The starting design is a nanobody that sits against a helix and the nearby loops of its target, an FeS cluster biogenesis domain-containing protein from Weissella.

Target sequence: MYIELDDYAMNRLMNNFDPKTQVVLLAAEDGISPYNDPLDITMETSFTINIVNSDAPYQRWFDMPVETNAGTWYIKATSKSLLADKMQLRKKNNFGGLALDSVEQGGLVESVAIKDATSVDIAAYDANQNGPEIH

Starting nanobody: DVQLVESGGGLVQAGGSLRLSCAASGFDIRSSVTYWGRQAPGKGREWVSFIIKNYGSTIYASSVKGRFTISRDNAKNTLYLQMNNLKPEDTALYYCAKGGGGDGPFDDSWGQGTQVTVSS

The two are predicted to dock like this:
Amino acid sequence: MYIELDDYAMNRLMNNFDPKTQVVLLAAEDGISPYNDPLDITMETSFTINIVNSDAPYQRWFDMPVETNAGTWYIKATSKSLLADKMQLRKKNNFGGLALDSVEQGGLVESVAIKDATSVDIAAYDANQNGPEIH
Amino acid sequence: DVQLVESGGGLVQAGGSLRLSCAASGFDIRSSVTYWGRQAPGKGREWVSFIIKNYGSTIYASSVKGRFTISRDNAKNTLYLQMNNLKPEDTALYYCAKGGGGDGPFDDSWGQGTQVTVSS
């Protein structure tokens, strides 16, 4: 699997991303991880680009590598069937935004957001999996 | 009044080296993503290398990785591209840019460019 970022997509990514200290997760919004957006309940399937610190335990959920011209990204293995072998991340339209397309299958045009997920508190996520401590 | 002025282009034989400079004014190059791009005649633009704000982490297009080095001199507010082992396919107008940022129809600021021509 491969994703080619054009100059617009690269600029959008590099504005918030340090490849020395951070990692990119391409997340299907399925509610399964601390990095998923809990507010995306109106969509059955969508994707976000999540920037995390390289020392975060993202491998607990995101263990499948995807090669890009912006380095190796990671997905959940279950996301593979929702993606194509060759993809392009490009400017969505003249108003901005990002779209991820299949190169060979044509217009799988979806809105993709870039999110700063570096402040996600894994310890708090783990504690909440066990329910409230009191009250 | 963001301005970017490239220099250092020219004619060079294959295998040769050039160092491009981009004098920036109207902004501090530490405060923005800056990058080099290129455009060959009749072809689309392509990015070459990015340097992020602050600590200056870098990324390179696969076609130039290992041959080109982006750097900056913060005191001179100047971006550089050291190009080694040049190939005929590196022939292009090279420009530096300041990223616009944001999620909108952003407008990057570009210089006018400097021509690099690599002869075989």

Numbering runs sequentially along each chain, without an antibody scheme. The nanobody's V33 in CDR1, W47 in the framework, and F50 and I59 in CDR2 together cover target helix residues M10, N11, M14 and N15, while framework R45 forms a salt bridge with target D7. CDR2 also reaches the target loop at D18 and P19, and CDR3 lies against target Y8, R12, F95 and G97.

Every structure here, and every gain, loss or tie, is a computational estimate rather than a measurement.

## Trial 1: F106D

F106 in CDR3 rests against target Y8, and F106D swaps its ring for a small acid. The predicted effect is strongly negative, and the variant has no reliable pose. In this setting, CDR3 may depend on the aromatic contact to stay in place. The start remains the best design so far.

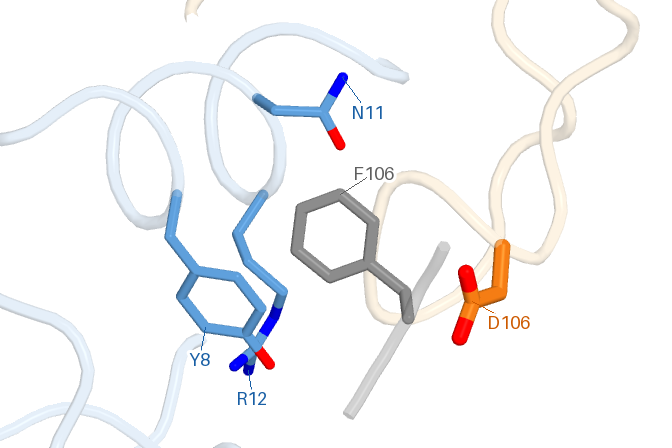
F106D near target Y8, N11 and R12, with the old side chain gray, the new one orange and target residues blue. In every panel, a dashed line is a polar contact in that particular model; the description keeps to bonds found in a majority of the models.

## Trial 2: I59A and D103N

I59A trims a CDR2 side chain touching target M14 and A70, while D103N neutralizes the CDR3 acid paired with target R12. The variant comes out far behind in the prediction and cannot be placed with confidence. Lost packing, lost charge or both could be responsible, and neither mutation is kept.

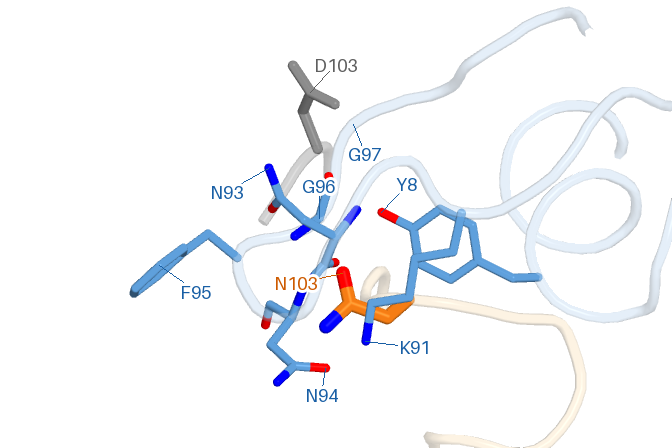
D103N laid onto the earlier design's pose, with target Y8, K91 and N93 through G97.

## Trial 3: Y55S

Y55S shrinks a CDR2 tyrosine that has no lasting contact with the target. The predicted effect is neutral, so the start stays. S55 hydrogen-bonds to target D18, but binder I52 stops touching that residue, and the two changes may cancel.

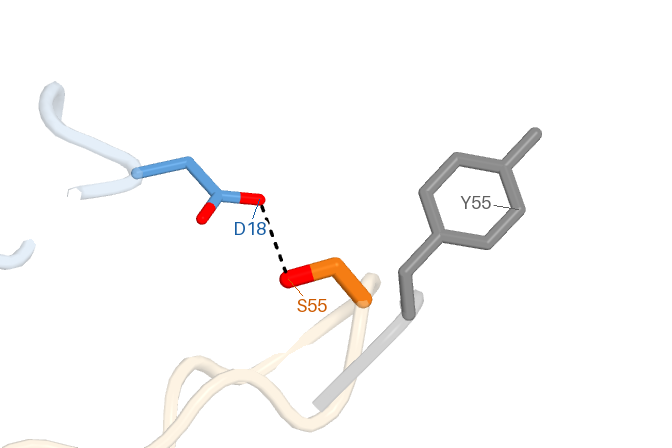
Y55S beside target D18.

## Trial 4: S31D and D108I

S31D adds an acid at a CDR1 position with no steady target partner, and D108I removes one in CDR3 that only grazes target N11. The pair is expected to help, giving a new best design so far.

D31 finds no partner either, and I108 only brushes target D7. Elsewhere, the backbone of binder G100 gains hydrogen bonds to target N11 and N15, while binder D103 loses its packing on target R12. CDR3 seems to settle differently against the helix, though neither mutation can take the credit alone.

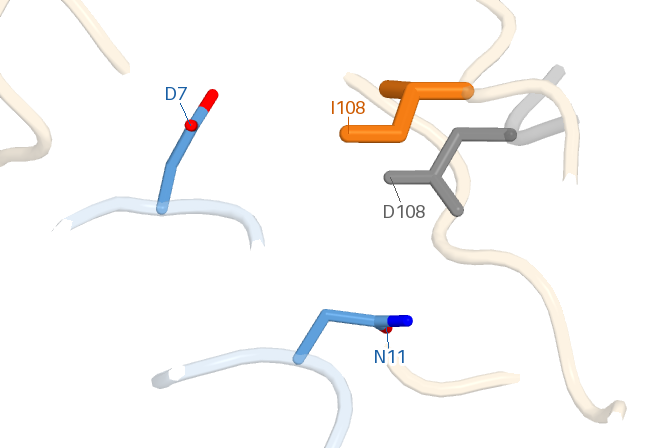
D108I with target D7 and N11.

## Trial 5: G99R and F106L

In CDR3, G99R puts a long, charged side chain where glycine skims target N11, and F106L replaces the ring lying against target Y8 and N11. This variant is predicted to bind far more weakly, has no dependable pose and is dropped. Arginine may crowd the helix, or leucine may be a poor substitute for the ring.

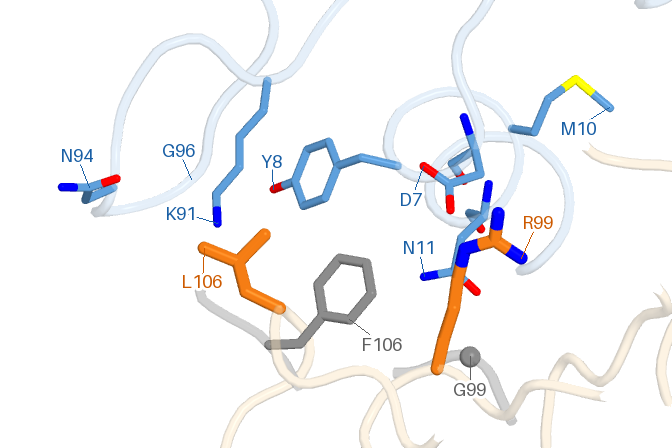
G99R and F106L laid onto the earlier design's pose, near target residues including D7, Y8, M10 and N11.

## Trial 6: F106D

F106D is now made in the design carrying D31 and I108, where F106 touches target Y8 and N11. It comes out ahead in the prediction and joins the best design so far.

D106 forms a salt bridge with target K91, while binder D103 gains a backbone hydrogen bond to target Y8 and leans on target R12 again. The same mutation was strongly disfavored in trial 1, so its effect depends on the background. Perhaps the G100 backbone bonds now steady CDR3 enough for it to trade a ring contact for a charge pair.

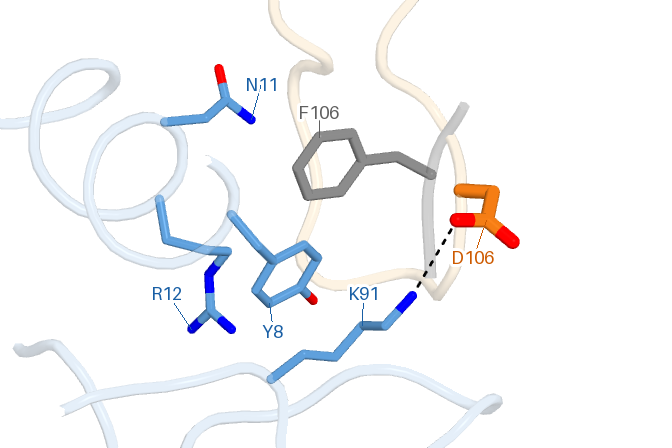
F106D with target Y8, N11, R12 and K91.

## Trial 7: Y35H and G101S

Y35H shortens a CDR1 residue that packs against and hydrogen-bonds to target D7. G101S adds a side chain in CDR3, at the fringe of target N15. The prediction is about level, and neither is adopted. H35 hardly reaches target D7 and S101 stays peripheral, but other contacts may compensate: binder F50, K53 and I108 pick up target N11, N15 and D7, respectively.

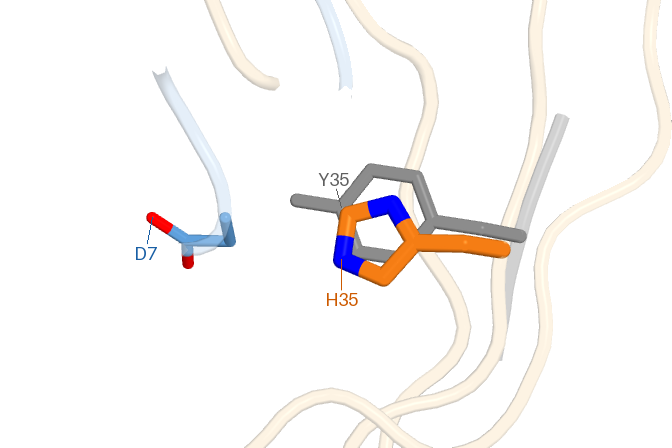
Y35H beside target D7.

## Trial 8: Y55S and G104D

Y55S replaces the CDR2 tyrosine, now just brushing target D18, and G104D changes a CDR3 glycine whose backbone bonds to target Y8. The predicted effect is positive, and both enter the best design so far.

S55 hydrogen-bonds to target D18, while D104 has no steady partner. Binder P105 and D106 gain hydrogen bonds to target N11 and Y8, respectively, and binder F50 meets target N11. Binder D103 gives up contacts with target Y8, R12 and G97. Since Y55S alone was neutral in an earlier background, the rearranged CDR3 may contribute, but the mutations are not separated here.

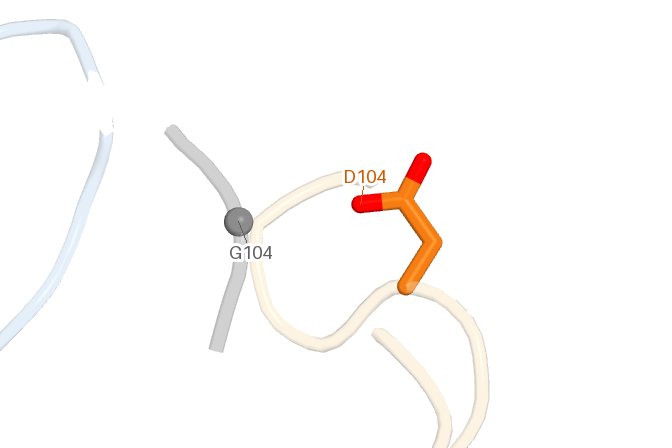
G104D with the old binder laid onto the new pose and no target residue close enough to draw.

## Trial 9: F50Y and G100S

F50Y adds a hydroxyl to the CDR2 ring covering target M10, N11 and M14. G100S alters the CDR3 glycine whose backbone bonds to target N11 and N15. Together they are expected to hurt badly and are set aside.

Both positions lose target N11, binder Y35 lets go of target D7, and binder I52 leaves target D18. A hydroxyl may be unwelcome beside the methionines, or serine may keep CDR3 from lying close to the helix.

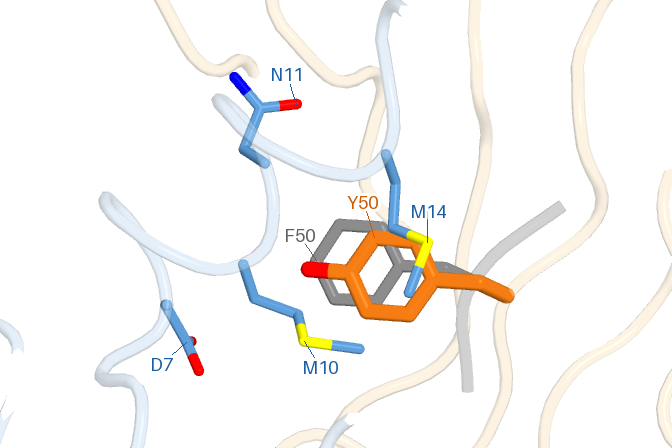
F50Y with target D7, M10, N11 and M14.

## Trial 10: F50W and G99R

F50W enlarges that same ring over target M10, N11 and M14, and G99R again adds arginine at the edge of target N11. The pair falls far behind in the prediction, with no trustworthy pose, and is not kept. Crowding is a plausible cause. Both variants containing G99R fare poorly, although each carries a second mutation.

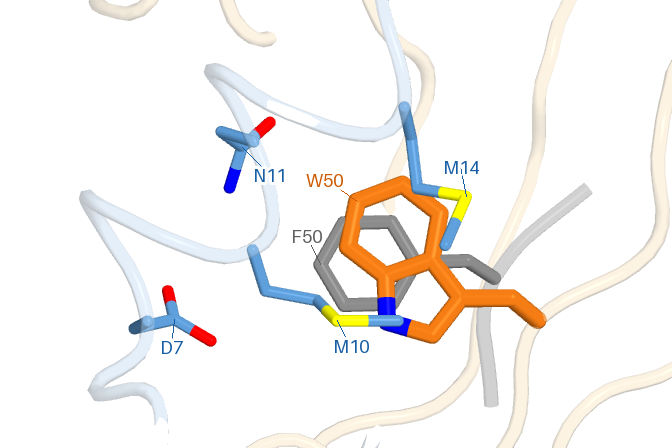
F50W with target D7, M10, N11 and M14.

## Trial 11: D106W

D106 in CDR3 now touches and hydrogen-bonds to target Y8, and D106W makes the position aromatic again. The variant is predicted to bind more weakly, so D106 stays. Tryptophan lies against target Y8 and R12 without the hydrogen bond, and binder F50 loses target N11. In its present arrangement, the loop seems better served by a small polar group.

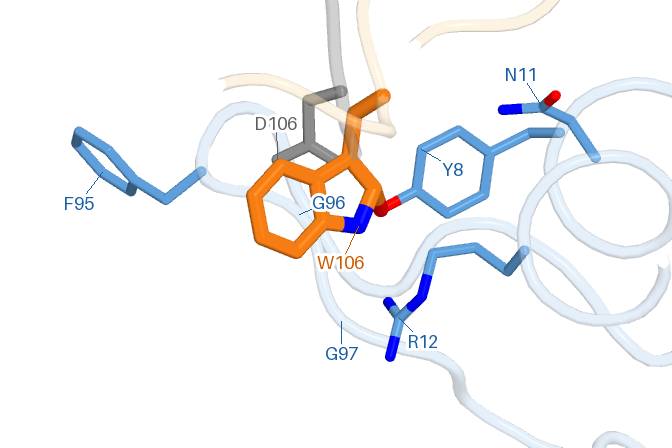
D106W with target Y8, N11, R12 and F95 through G97.

## Trial 12: V33F and I108D

V33F enlarges the CDR1 valine resting on target M14 and N15. I108D restores the acid in CDR3 where isoleucine now contacts target Y8 and N11. The predicted effect is sharply negative, no convincing pose emerges, and both are discarded. The ring may be too large for its space, and the acid may forfeit useful nonpolar packing.

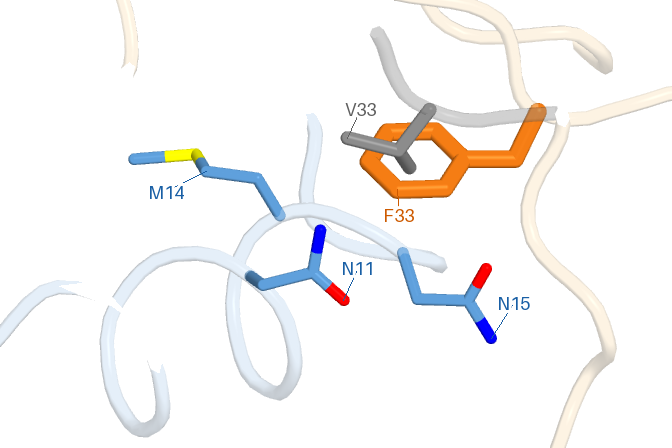
V33F with target N11, M14 and N15.

## Trial 13: P105V and I108A

P105V replaces a CDR3 proline that touches target R12 and bonds through its backbone to target N11. I108A cuts back the side chain against target Y8 and N11. The prediction is essentially unchanged, and the best design so far stands.

V105 meets target F95, A108 has no steady contact, and binder D106 leaves target Y8. Meanwhile, binder D104 makes a backbone bond with target G96, and binder D107 pairs with target K91. CDR3 appears to have another, comparable way to sit.

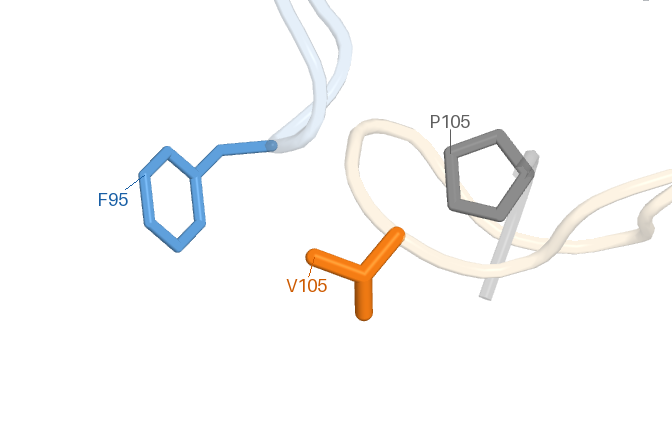
P105V near target F95, with the old binder laid onto the new pose.

## Trial 14: V33D and S57T

V33D puts a charge in CDR1 against target M14 and N15. S57T adds a methyl to the CDR2 serine that bonds to target D18 and touches target P19 and K20. Predicted binding is much weaker, and neither is retained.

D33 scarcely reaches the helix, whereas T57 keeps target D18 and P19 but loses K20. Binder W47 also loses its hydrogen bond to the backbone of target L5. An acid beside methionine is the likelier problem, though threonine may share the blame.

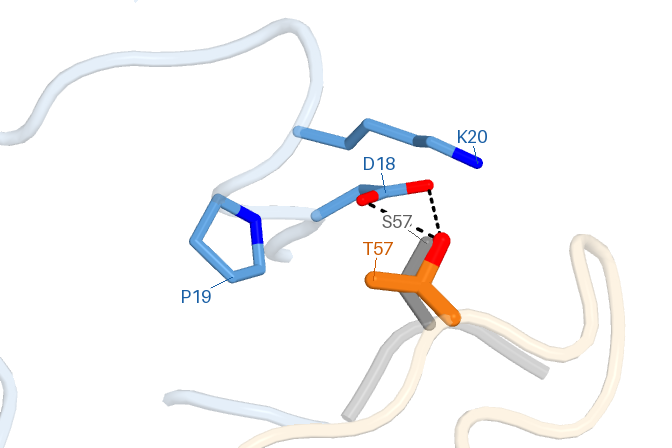
S57T with target D18, P19 and K20.

## Trial 15: V33T and G100D

V33T offers target M14 and N15 a polar side chain of valine's shape, while G100D adds an acid where the CDR3 backbone bonds to target N11 and N15. The combination is expected to hurt and is left behind.

T33 keeps its packing and adds a hydrogen bond to the backbone of target M14, but D100 loses the glycine's hydrogen bonds. That points toward position 100 without isolating it.

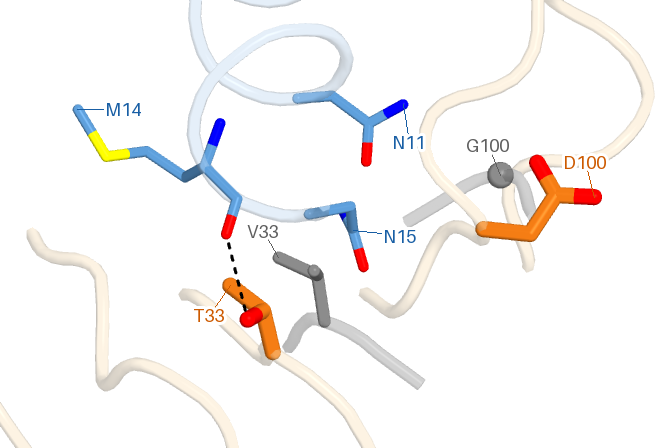
V33T and G100D with target N11, M14 and N15.

## Trial 16: I52L and I108L

I52L and I108L each move a side-chain branch. I52 in CDR2 contacts target M14 and D18, and I108 in CDR3 contacts target Y8 and N11. The pair comes out far behind in the prediction, so both isoleucines stay.

L52 keeps its partners, but L108 loses target Y8, and binder V33, S57 and I59 lose target N15, P19 and A70, respectively. Since trial 13 tolerated lost packing at 108, a wider shift caused by leucine's shape seems more likely than that loss alone.

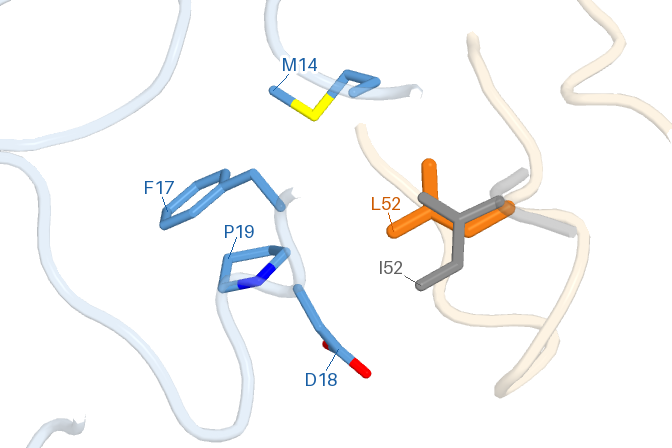
I52L with target M14, F17, D18 and P19.

## Trial 17: Y35K and P105E

Y35K replaces the CDR1 tyrosine bonded to target D7, and P105E replaces the CDR3 proline at target N11 and R12. The predicted effect is large and negative, and neither is carried forward.

K35 forms a salt bridge with target D7 and a hydrogen bond with target N11, while E105 pairs with target K91. However, binder W47 and G100 lose their hydrogen bonds to target L5 and N11, respectively, and binder I59 leaves target M10. The new charge pairs may pull the nanobody out of its close fit.

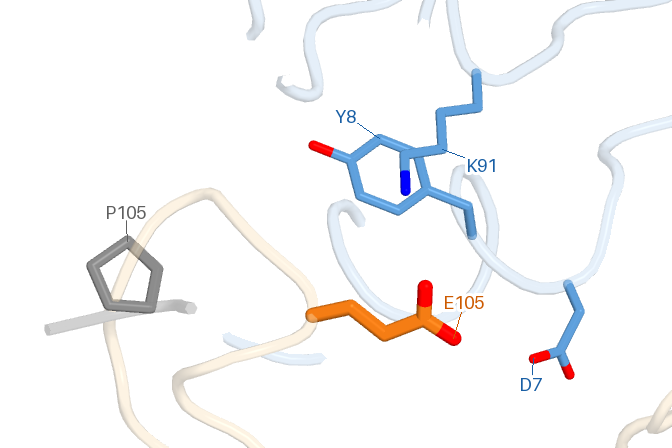
P105E with target D7, Y8 and K91, the old binder laid onto the new pose.

## Trial 18: I59L

I59 in CDR2 nestles against target M10, M14 and A70, and I59L changes its shape but not its size. The mutation is expected to hurt and is not kept. L59 holds target M14 and A70 but misses M10, suggesting that isoleucine's branching fills this nonpolar patch better.

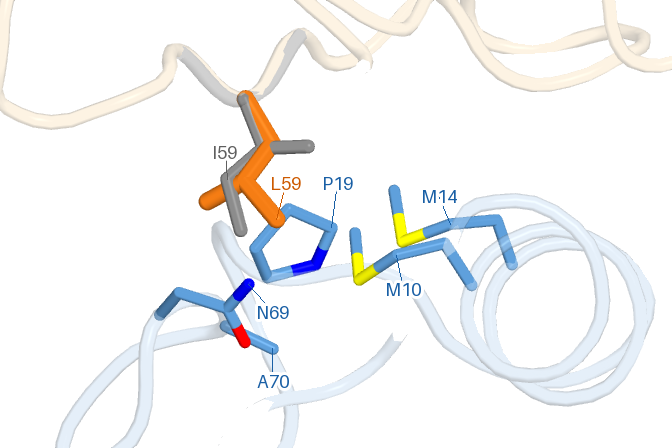
I59L with target M10, M14, P19, N69 and A70.

## The resulting design

The overall best is the design from trial 8, carrying S31D, Y55S, G104D, F106D and D108I. It comes out far ahead of the start in the prediction, with a confidently modelled interface.

Final nanobody: DVQLVESGGGLVQAGGSLRLSCAASGFDIRDSVTYWGRQAPGKGREWVSFIIKNSGSTIYASSVKGRFTISRDNAKNTLYLQMNNLKPEDTALYYCAKGGGGDDPDDISWGQGTQVTVSS

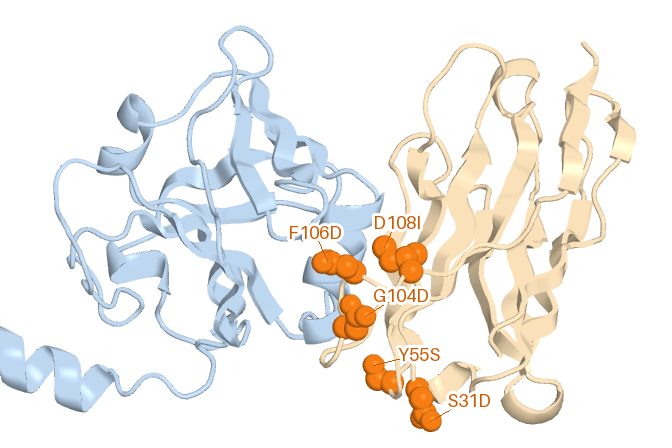
The whole final complex, with the target pale blue, the binder pale orange and side chains that differ from the start as orange spheres.

## What this target wants

The predictions favor a closely fitted nonpolar surface over target M10 and M14, built from binder V33, W47, F50, I52 and I59. Around it, they favor hydrogen-bonding side chains: binder Y35 at target D7, although histidine is tolerated in one pairing, and binder S55 and S57 at target D18.

In CDR3, they favor glycine at 100, whose backbone meets target N11 and N15. Binder P105, D106 and I108 cover target Y8, N11 and R12, though 105 and 108 allow some variation, and aspartate at 106 is favored only in the designs carrying D31 and I108.

The predictions argue against leucine at 59 and, on the less direct evidence of paired mutations, against bulk or charge at 33, larger rings at 50, leucines at 52 and 108, arginine at 99 and side chains at 100. They also disfavor new salt bridges that come at the cost of the close fit along the target helix.